Designing a nanobody against a DUF6881 protein

The target is a DUF6881 domain-containing protein from Caulobacteraceae: MRYVRARWPELEVPEGQPLWLLYELDDAADAVTRSVDLFPDGSVARNSIEIEERNGTPCPSLIDLSLAEGFADADLIEISSAEFEAAWAKGMDRPFWSAG

The starting nanobody, numbered sequentially rather than by an antibody scheme: QVQLVESGGGSVQAGGSLRLSCAASGRTFSRLLMAWFRQAPGKERENVAVITARGRRIYYAESVKGRFTISRDNAKNTVYLQMNSLKPEDTAVYYCAAIDELDLLISYNPEYAYWGQGTQVTVSS

Folding the sequences together gives this model.
Amino acid sequence: MRYVRARWPELEVPEGQPLWLLYELDDAADAVTRSVDLFPDGSVARNSIEIEERNGTPCPSLIDLSLAEGFADADLIEISSAEFEAAWAKGMDRPFWSAG
Amino acid sequence: QVQLVESGGGSVQAGGSLRLSCAASGRTFSRLLMAWFRQAPGKERENVAVITARGRRIYYAESVKGRFTISRDNAKNTVYLQMNSLKPEDTAVYYCAAIDELDLLISYNPEYAYWGQGTQVTVSS
């Protein structure tokens, strides 16, 4: 597993969007497996396939792109697994999006 | 950007089948999460089915599970909805919709960015 963070790509962060996005990357599966959003107001949210599908409510995975395609234009900063896990532990479970 | 054009709508007897197609223009089809929605007269538009960019995850509304199948052909820039065992309550205008999965990746609270014009499906009893 690799652990990375990226800043919201524009200088101004739109209302309701994260300032920092943290990702757990599985290079063998070519996929993002978990994510953590750090918001300007100090709140923290987290997501995974299991969180998207909790309680049997179908919620499609956000991440069906290849890592190369999804992060082609991102400035990724490597972080430790400990830094990722600390942020993960603070996150409230929330699906990023409802498809329906 | 992306333009979506639906086809394959029409009239059919209950129990029949139809196959809807949604052709996408633009170079980013392989990044698009694709969905079908429908809207019956006097009702709110509702999601019917969703397929992710590479097709690894698929969602169906409960009312259509086992009867409808969403699929995609990335070589043809097309998403399909195979509708079997049609019922009169399936009568609606069906819309193809799309969102770039890069927007989903950054956890922006997104909305479907691209919509087709819709195609009418009428199921008579």
């Amino acid at each position: 597993m690799r652990y990375v963070r990226a800043r919201w790509p524009e200088l101004e962060v739109p209302e309701g969007q994260p300032l920092w996005l943290l990702y757990e990357l599985d290079d063998a599966a070519d996929a993002v497996t978990r994510s953590v959003d750090l918001f300007p107001d100090g709140s923290v949210a987290r997501n995974s396939i299991e969180i998207e599908e909790r309680n049997g409510t179908p919620c499609p995975s956000l991440i069906d792109l290849s890592l190369a395609e999804g992060f082609a234009d991102a400035d990724l900063i490597e972080i430790s697994s400990a830094e990722f896990e600390a942020a993960w532990a603070k996150g409230m479970d929330r699906p990023f999006w409802s498809a329906g | 950007q992306v333009q979506l054009v639906e086809s394959g709508g029409g009239s059919v007897q209950a129990g029949g089948s139809l196959r809807l197609s949604c052709a996408a223009s633009g170079r980013t089809f392989s990044r698009l999460l694709m969905a079908w929605f429908r809207q019956a007269p006097g009702k709110e538009r509702e999601n019917v089915a969703v397929i992710t960019a590479r097709g690894r995850r698929i969602y169906y509304a409960e009312s259509v599970k086992g009867r409808f199948t969403i699929s995609r052909d990335n070589a043809k820039n097309t998403v399909y909805l195979q509708m079997n065992s049609l019922k009169p309550e399936d009568t609606a205008v069906y819309y193809c919709a799309a969102i770039d999965e890069l927007d989903l990746l950054i956890s922006y609270n997104p909305e479907y960015a691209y919509w087709g014009q819709g195609t009418q499906v009428t199921v008579s009893s």

All structures and outcomes here are computed predictions, and none has been checked by experiment.

The first candidate, Arg56Ile/Tyr108Lys, ranks far lower than the starting design, which stays the baseline. The binder's Arg56, in CDR2, forms a salt bridge with target Asp64, while the backbone of Tyr108, in CDR3, hydrogen-bonds to target Gln17. The candidate has no reliable docked structure to inspect. Isoleucine cannot form a salt bridge, a plausible cost, though either change could be responsible.

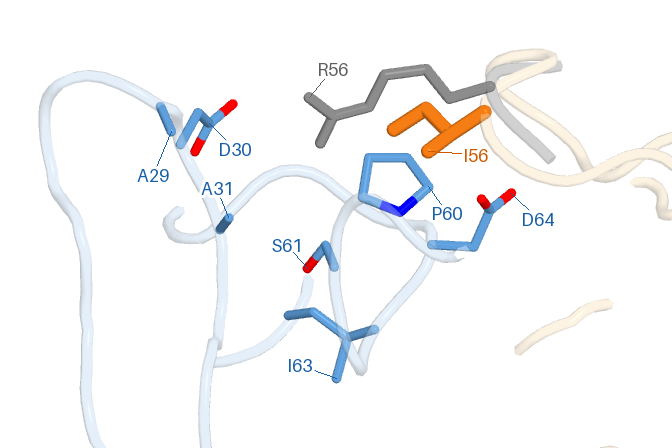
Arg56Ile near target Asp30 and Asp64, with the old side chain gray, the new one orange and target residues blue. Throughout, dashed lines are the polar contacts of just the one model drawn; some don't hold up in repeat predictions, and the text doesn't count them.

Ile106Ser/Pro110Ile, both in CDR3, is predicted to be neutral and is not kept. The small, polar serine still meets target Trp8 but no longer reaches Leu21. Ile110 stays against target Trp97 without proline's backbone hydrogen bond. A new salt bridge from binder Arg57 to target Glu52 may help offset these losses.

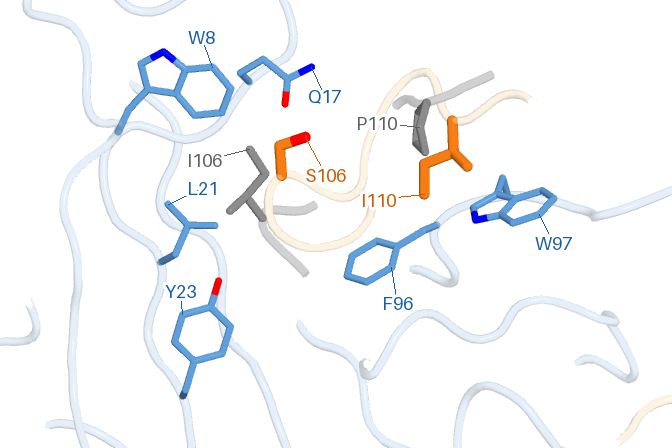
Ile106Ser and Pro110Ile with target Trp8, Leu21, Phe96 and Trp97.

Leu102Ile/Leu105Lys, also in CDR3, ranks about level, leaving the baseline in place. Ile102 touches target Leu65 and Gly70 just as leucine does. Lys105 gives up target Tyr23 but keeps Ile63, Gly70 and Phe71, adding a hydrogen bond to the Gly70 backbone. Lysine's long carbon stem can probably stand in for part of a leucine.

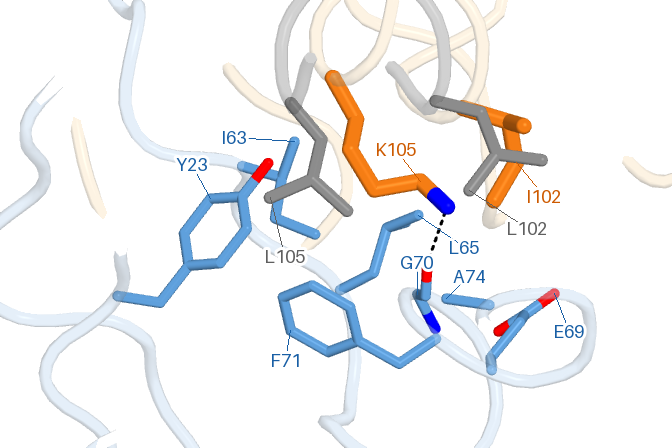
Leu102Ile and Leu105Lys among target Tyr23, Ile63, Leu65, Gly70 and Phe71.

Leu33Glu/Ser107Asp is predicted to be deleterious. In CDR1, Leu33 rests against target Pro60 and Trp97, which glutamate only grazes. In CDR3, Asp107 makes as little contact as the serine it replaces. Both changes bring negative charge toward largely nonpolar parts of an acidic target, which may explain the drop.

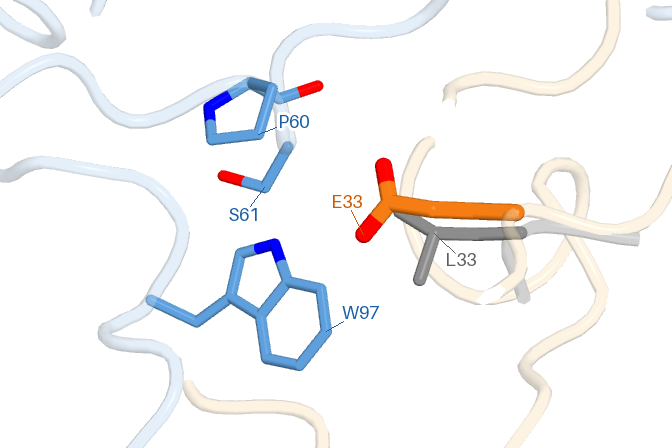
Leu33Glu beside target Pro60, Ser61 and Trp97.

With Thr52Asn/Arg56Tyr, the nanobody is expected to be a much weaker binder. Both original CDR2 residues hold target Asp64, Thr52 through a hydrogen bond and Arg56 through its salt bridge. No dependable binding arrangement emerges for the candidate, so it is only an inference that disturbing this grip does the damage.

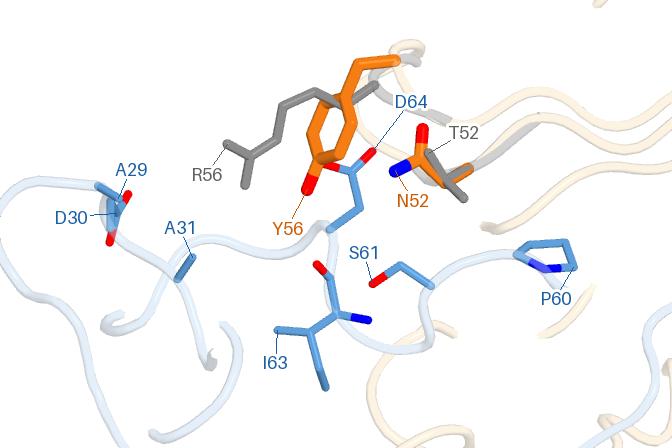
Thr52Asn and Arg56Tyr near target Asp30 and Asp64, with the candidate laid onto the earlier pose.

Arg54Asn/Ile106Leu is far inferior by the score, and its placement on the target is uncertain. In the baseline, CDR2's Arg54 forms salt bridges with target Asp30 and Asp64 and hydrogen-bonds to the backbone there and at Leu65. Asparagine is shorter and uncharged. Since position 106 has already tolerated serine in one pairing, the arginine is the likelier loss.

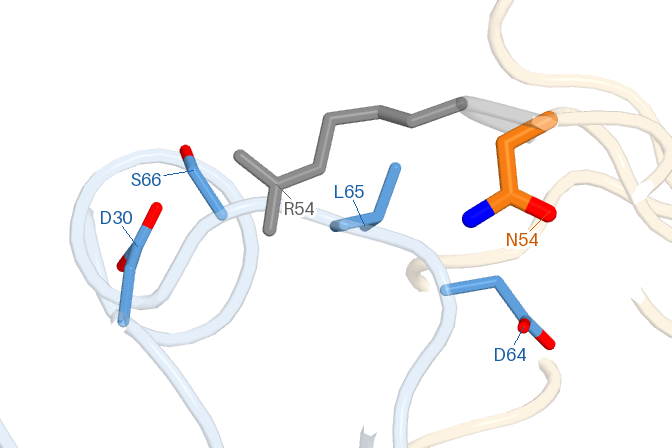
Arg54Asn with target Asp30, Asp64, Leu65 and Ser66.

Ile106Pro/Tyr112Trp is predicted to be beneficial and becomes the baseline. Pro106 keeps target Trp8 and Leu21 and adds Pro9, and its ring may also stiffen CDR3. Further along that loop, Trp112 preserves tyrosine's contacts with target Trp97 and Ala99, including the hydrogen bond to the Ala99 backbone, while offering a broader aromatic face. Either change could supply the gain.

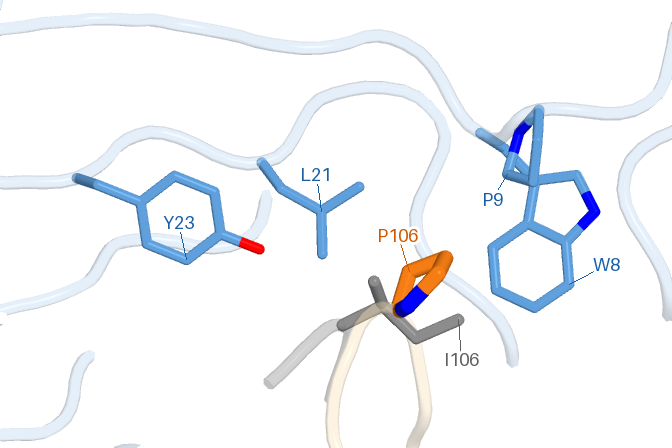
Ile106Pro against target Trp8, Pro9, Leu21 and Tyr23.

Leu33Ala/Pro110Leu ranks lower than this new baseline and is set aside. Ala33 reaches target Pro60 but falls short of Trp97. Leu110 keeps the backbone hydrogen bond to Trp97 but loses proline's close packing against it. In this setting the target's tryptophan is left less covered, a possible reason for the decline.

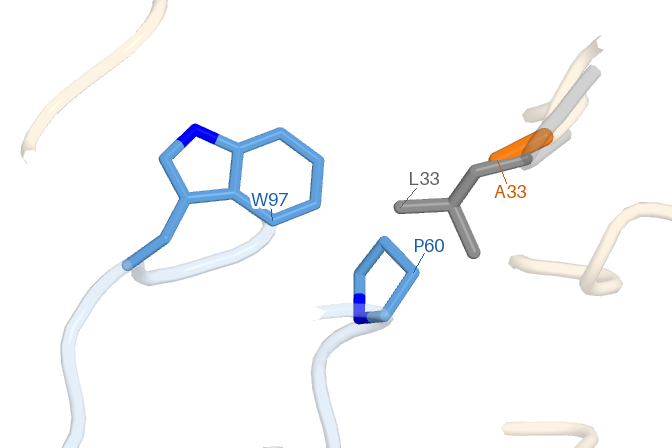
Leu33Ala beside target Pro60 and Trp97.

Pro110Ile/Trp112Phe is predicted to be harmful. The new side chains still meet target Trp97, and Phe112 still meets Ala99, but hydrogen bonds are lost from position 110 to Trp97 and from 112 to the Ala99 backbone. Phenylalanine lacks the hydrogen-bond donor that tyrosine and tryptophan carry. Ile110 appeared earlier in a neutral pair, which tentatively points to position 112.

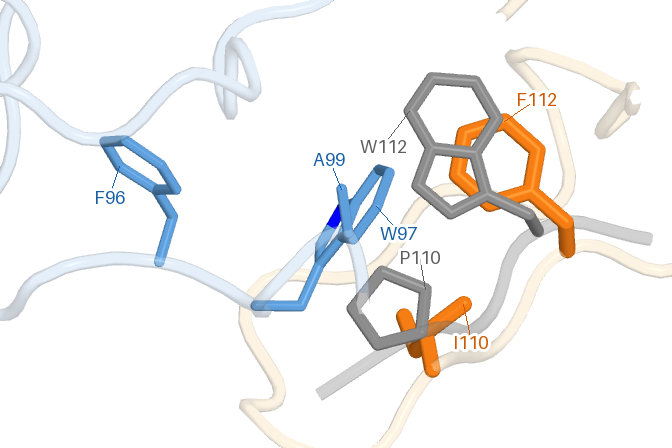
Pro110Ile and Trp112Phe with target Phe96, Trp97 and Ala99.

Ala53Tyr/Pro110Thr is inferior by the score. In CDR2, Ala53 only brushes the target, whereas Tyr53 makes a backbone hydrogen bond to target Asp64. Thr110, however, has no lasting contact with Trp97 or any other target residue. The nanobody also shifts, and its Arg54 trades the salt bridge to target Asp30 for one to Glu69, so the cost is hard to assign.

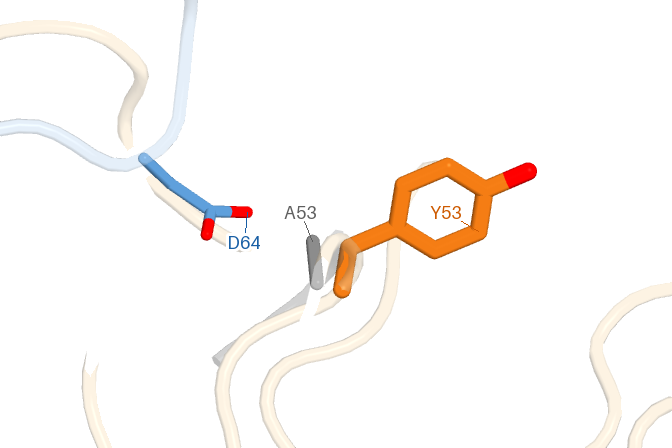
Ala53Tyr near target Asp64, with the old binder laid onto the new pose.

Glu101Gln/Pro110Leu is expected to bind much more weakly. In CDR3, Glu101 lies along target Ile63, Asp64 and Leu65 and hydrogen-bonds to the Asp64 backbone. Glutamine retains only Leu65, while Leu110 touches target Trp97 without the backbone hydrogen bond. Removing an acid near Asp64 might look attractive, but the carboxylate is probably a better acceptor for that backbone than an amide.

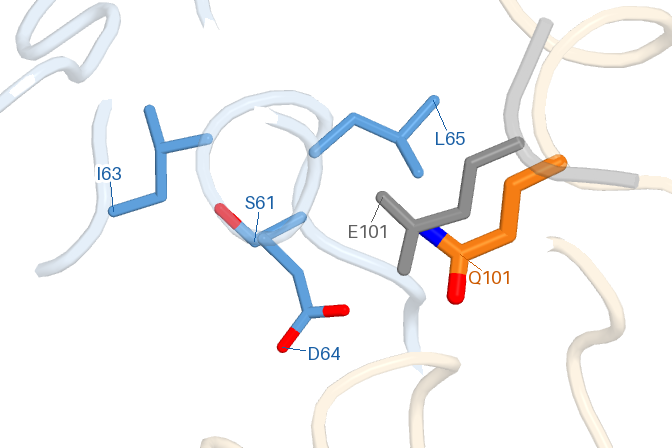
Glu101Gln alongside target Ile63, Asp64 and Leu65.

For Arg57Tyr/Leu102Tyr, the predicted effect is deleterious. In CDR2, Tyr57 keeps target Ile49 and touches Asp64, but forfeits arginine's salt bridge to Glu52 and its hydrogen bond to the Leu62 backbone. Tyr102 exchanges contact with target Leu65 for a hydrogen bond to Asp73. The new interactions apparently do not repay the old ones.

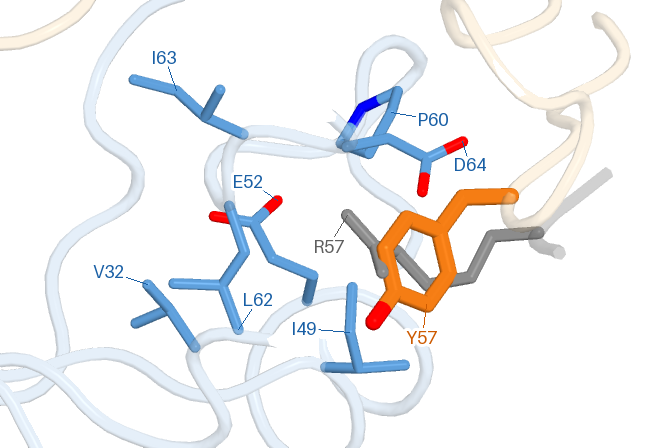
Arg57Tyr among target Ile49, Glu52, Leu62 and Asp64.

Arg56Gly/Pro110Lys ranks far lower. Gly56 preserves the backbone hydrogen bond to target Asp64, but the salt bridge goes, along with a hydrogen bond to the backbone of target Ala29. Lys110 touches target Trp97 without hydrogen-bonding to it. Isoleucine, tyrosine and glycine at 56 have now each accompanied a large drop, suggesting that the arginine side chain matters, although it is never changed alone.

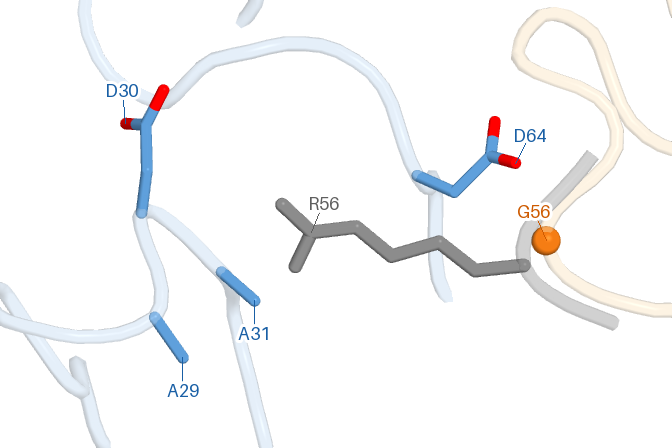
Arg56Gly near target Ala29, Asp30 and Asp64.

Leu104Tyr/Pro106Met is predicted to be strongly harmful. In CDR3, Tyr104 keeps target Trp97 but loses leucine's contact with Ser61, and Met106 keeps Trp8 while losing Pro9 and Leu21. Over in CDR2, Arg54 also sits less snugly against target Asp64 and Leu65. The bulkier pair may unsettle the fit beyond its own loop.

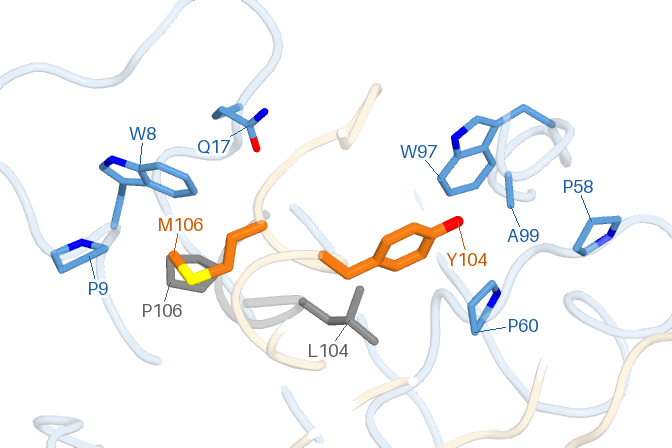
Leu104Tyr and Pro106Met with target Trp8, Pro9, Pro60 and Trp97.

Ser30Arg/Ser107Pro is superior by the score and takes over as the baseline. Both serines have only glancing contact with the target. Arg30, in CDR1, now forms a salt bridge with target Glu69, and Pro107 settles against target Trp8 and Pro9. The neighboring binder Tyr108 gains target Pro18 and Leu21 and a hydrogen bond to Asp37. Each change suits its surroundings, so the credit cannot be divided.

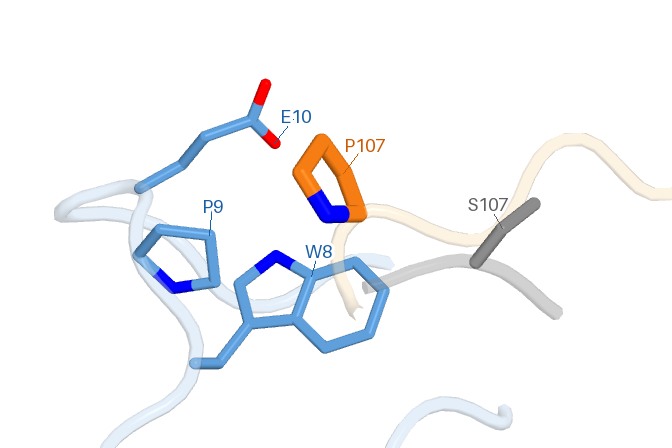
Ser107Pro near target Trp8, Pro9 and Glu10, with the old binder laid onto the new pose.

Tyr59Arg/Pro106Trp is predicted to be highly deleterious. In CDR2, Arg59 keeps target Glu53 and Pro58 and bonds to the Thr57 backbone, but loses tyrosine's hydrogen bond to Glu52 and forms no salt bridge. Trp106 retains proline's partners and adds target Ala74, yet binder Tyr108 loses Pro18, Leu21 and Asp37. The large ring may gain its contact at its neighbor's expense.

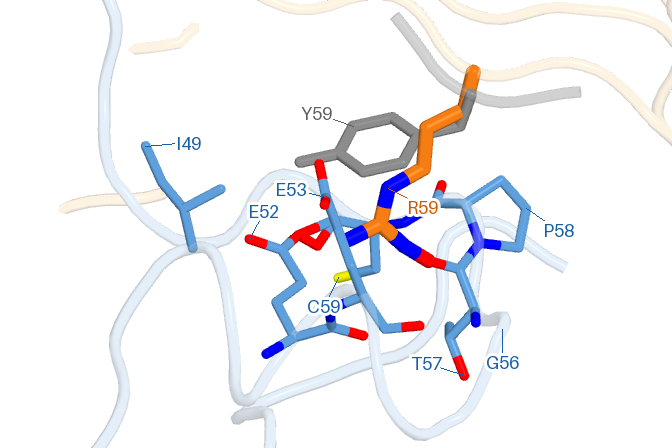
Tyr59Arg among target Glu52, Glu53, Thr57 and Pro58.

Leu33Ala/Pro110Leu, tried again on the current baseline, is predicted to be helpful and is carried forward. Ala33 loses target Trp97 and only skims Pro60, but binder Ile99 and Val50 pick up those residues, respectively. Leu110 spans target Phe96 and Trp97, where proline touches only Trp97. These gains seem to outweigh losses that include binder Trp112's hydrogen bond to target Ala99. The same pair ranked lower before Arg30 and Pro107 arrived, so its value depends on the surrounding design.

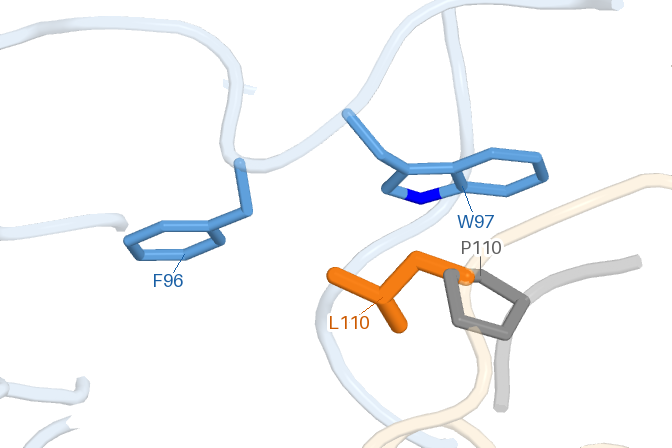
Pro110Leu beside target Phe96 and Trp97.

Val50Phe/Glu101Phe ranks far below the baseline. In CDR2, Val50 touches target Pro60, while Glu101 holds the target's Ile63 to Leu65 stretch. Both phenylalanines instead meet target Trp97, and the nanobody docks differently. Phenylalanine cannot replace glutamate's hydrogen bond to the Asp64 backbone, and the added bulk may not fit the original arrangement.

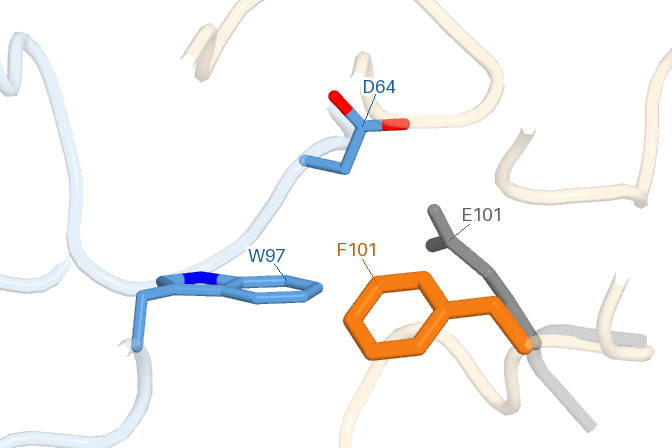
Glu101Phe with target Asp64 and Trp97, with the old binder laid onto the new pose.

Pro106Met/Pro107Ile is expected to give a much weaker binder. Met106 keeps target Trp8, Pro9 and Leu21, while Ile107 keeps Trp8 but loses Pro9. Farther away, binder Tyr59 lets go of target Glu52. These modest differences hardly explain so large a drop, though removing the adjacent prolines may leave CDR3 less well shaped for the site.

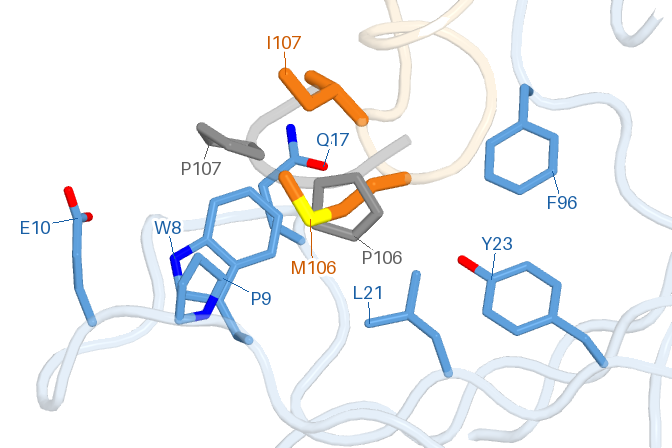
Pro106Met and Pro107Ile near target Trp8, Pro9 and Leu21.

The best design overall carries Ser30Arg/Leu33Ala/Ile106Pro/Ser107Pro/Pro110Leu/Tyr112Trp. It ranks far higher than the start, and its interface is predicted with confidence.

Its sequence is: QVQLVESGGGSVQAGGSLRLSCAASGRTFRRLAMAWFRQAPGKERENVAVITARGRRIYYAESVKGRFTISRDNAKNTVYLQMNSLKPEDTAVYYCAAIDELDLLPPYNLEWAYWGQGTQVTVSS

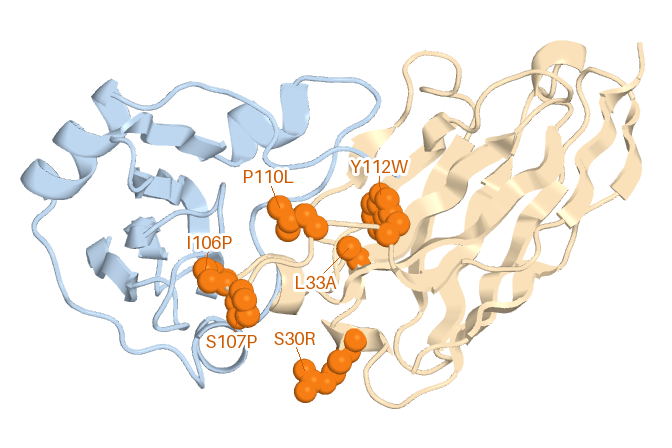
The whole final complex, with the target pale blue, the binder pale orange and side chains that differ from the start as orange spheres.

The predictions favor a binder that meets this target's acids with well-placed arginines and hydrogen bonds. Target Asp64 is the center, held by binder Thr52, Arg54 and Arg56, with Glu101 bonding to its backbone. Arg54 also reaches target Asp30, Arg57 and Tyr59 engage target Glu52, and Arg30 pairs with target Glu69.

Elsewhere they favor nonpolar side chains that fit closely. Binder Pro106, Pro107 and Tyr108 cover the patch around target Trp8, Pro9 and Leu21. Binder Ile99, Leu104, Leu110 and Trp112 surround target Trp97, with alanine at 33 favored only once Arg30 and Pro107 are present. Leu102 and Leu105 cover target Leu65, Ile63 and Phe71, although the isoleucine and lysine pair is tolerated there.

The predictions argue against removing the CDR2 arginines or Glu101, adding acids at 33 and 107, replacing the paired prolines, or putting bulky aromatics at 50, 104 and 106. Because every candidate combines changes, these preferences are firmer for the combinations than for any single residue.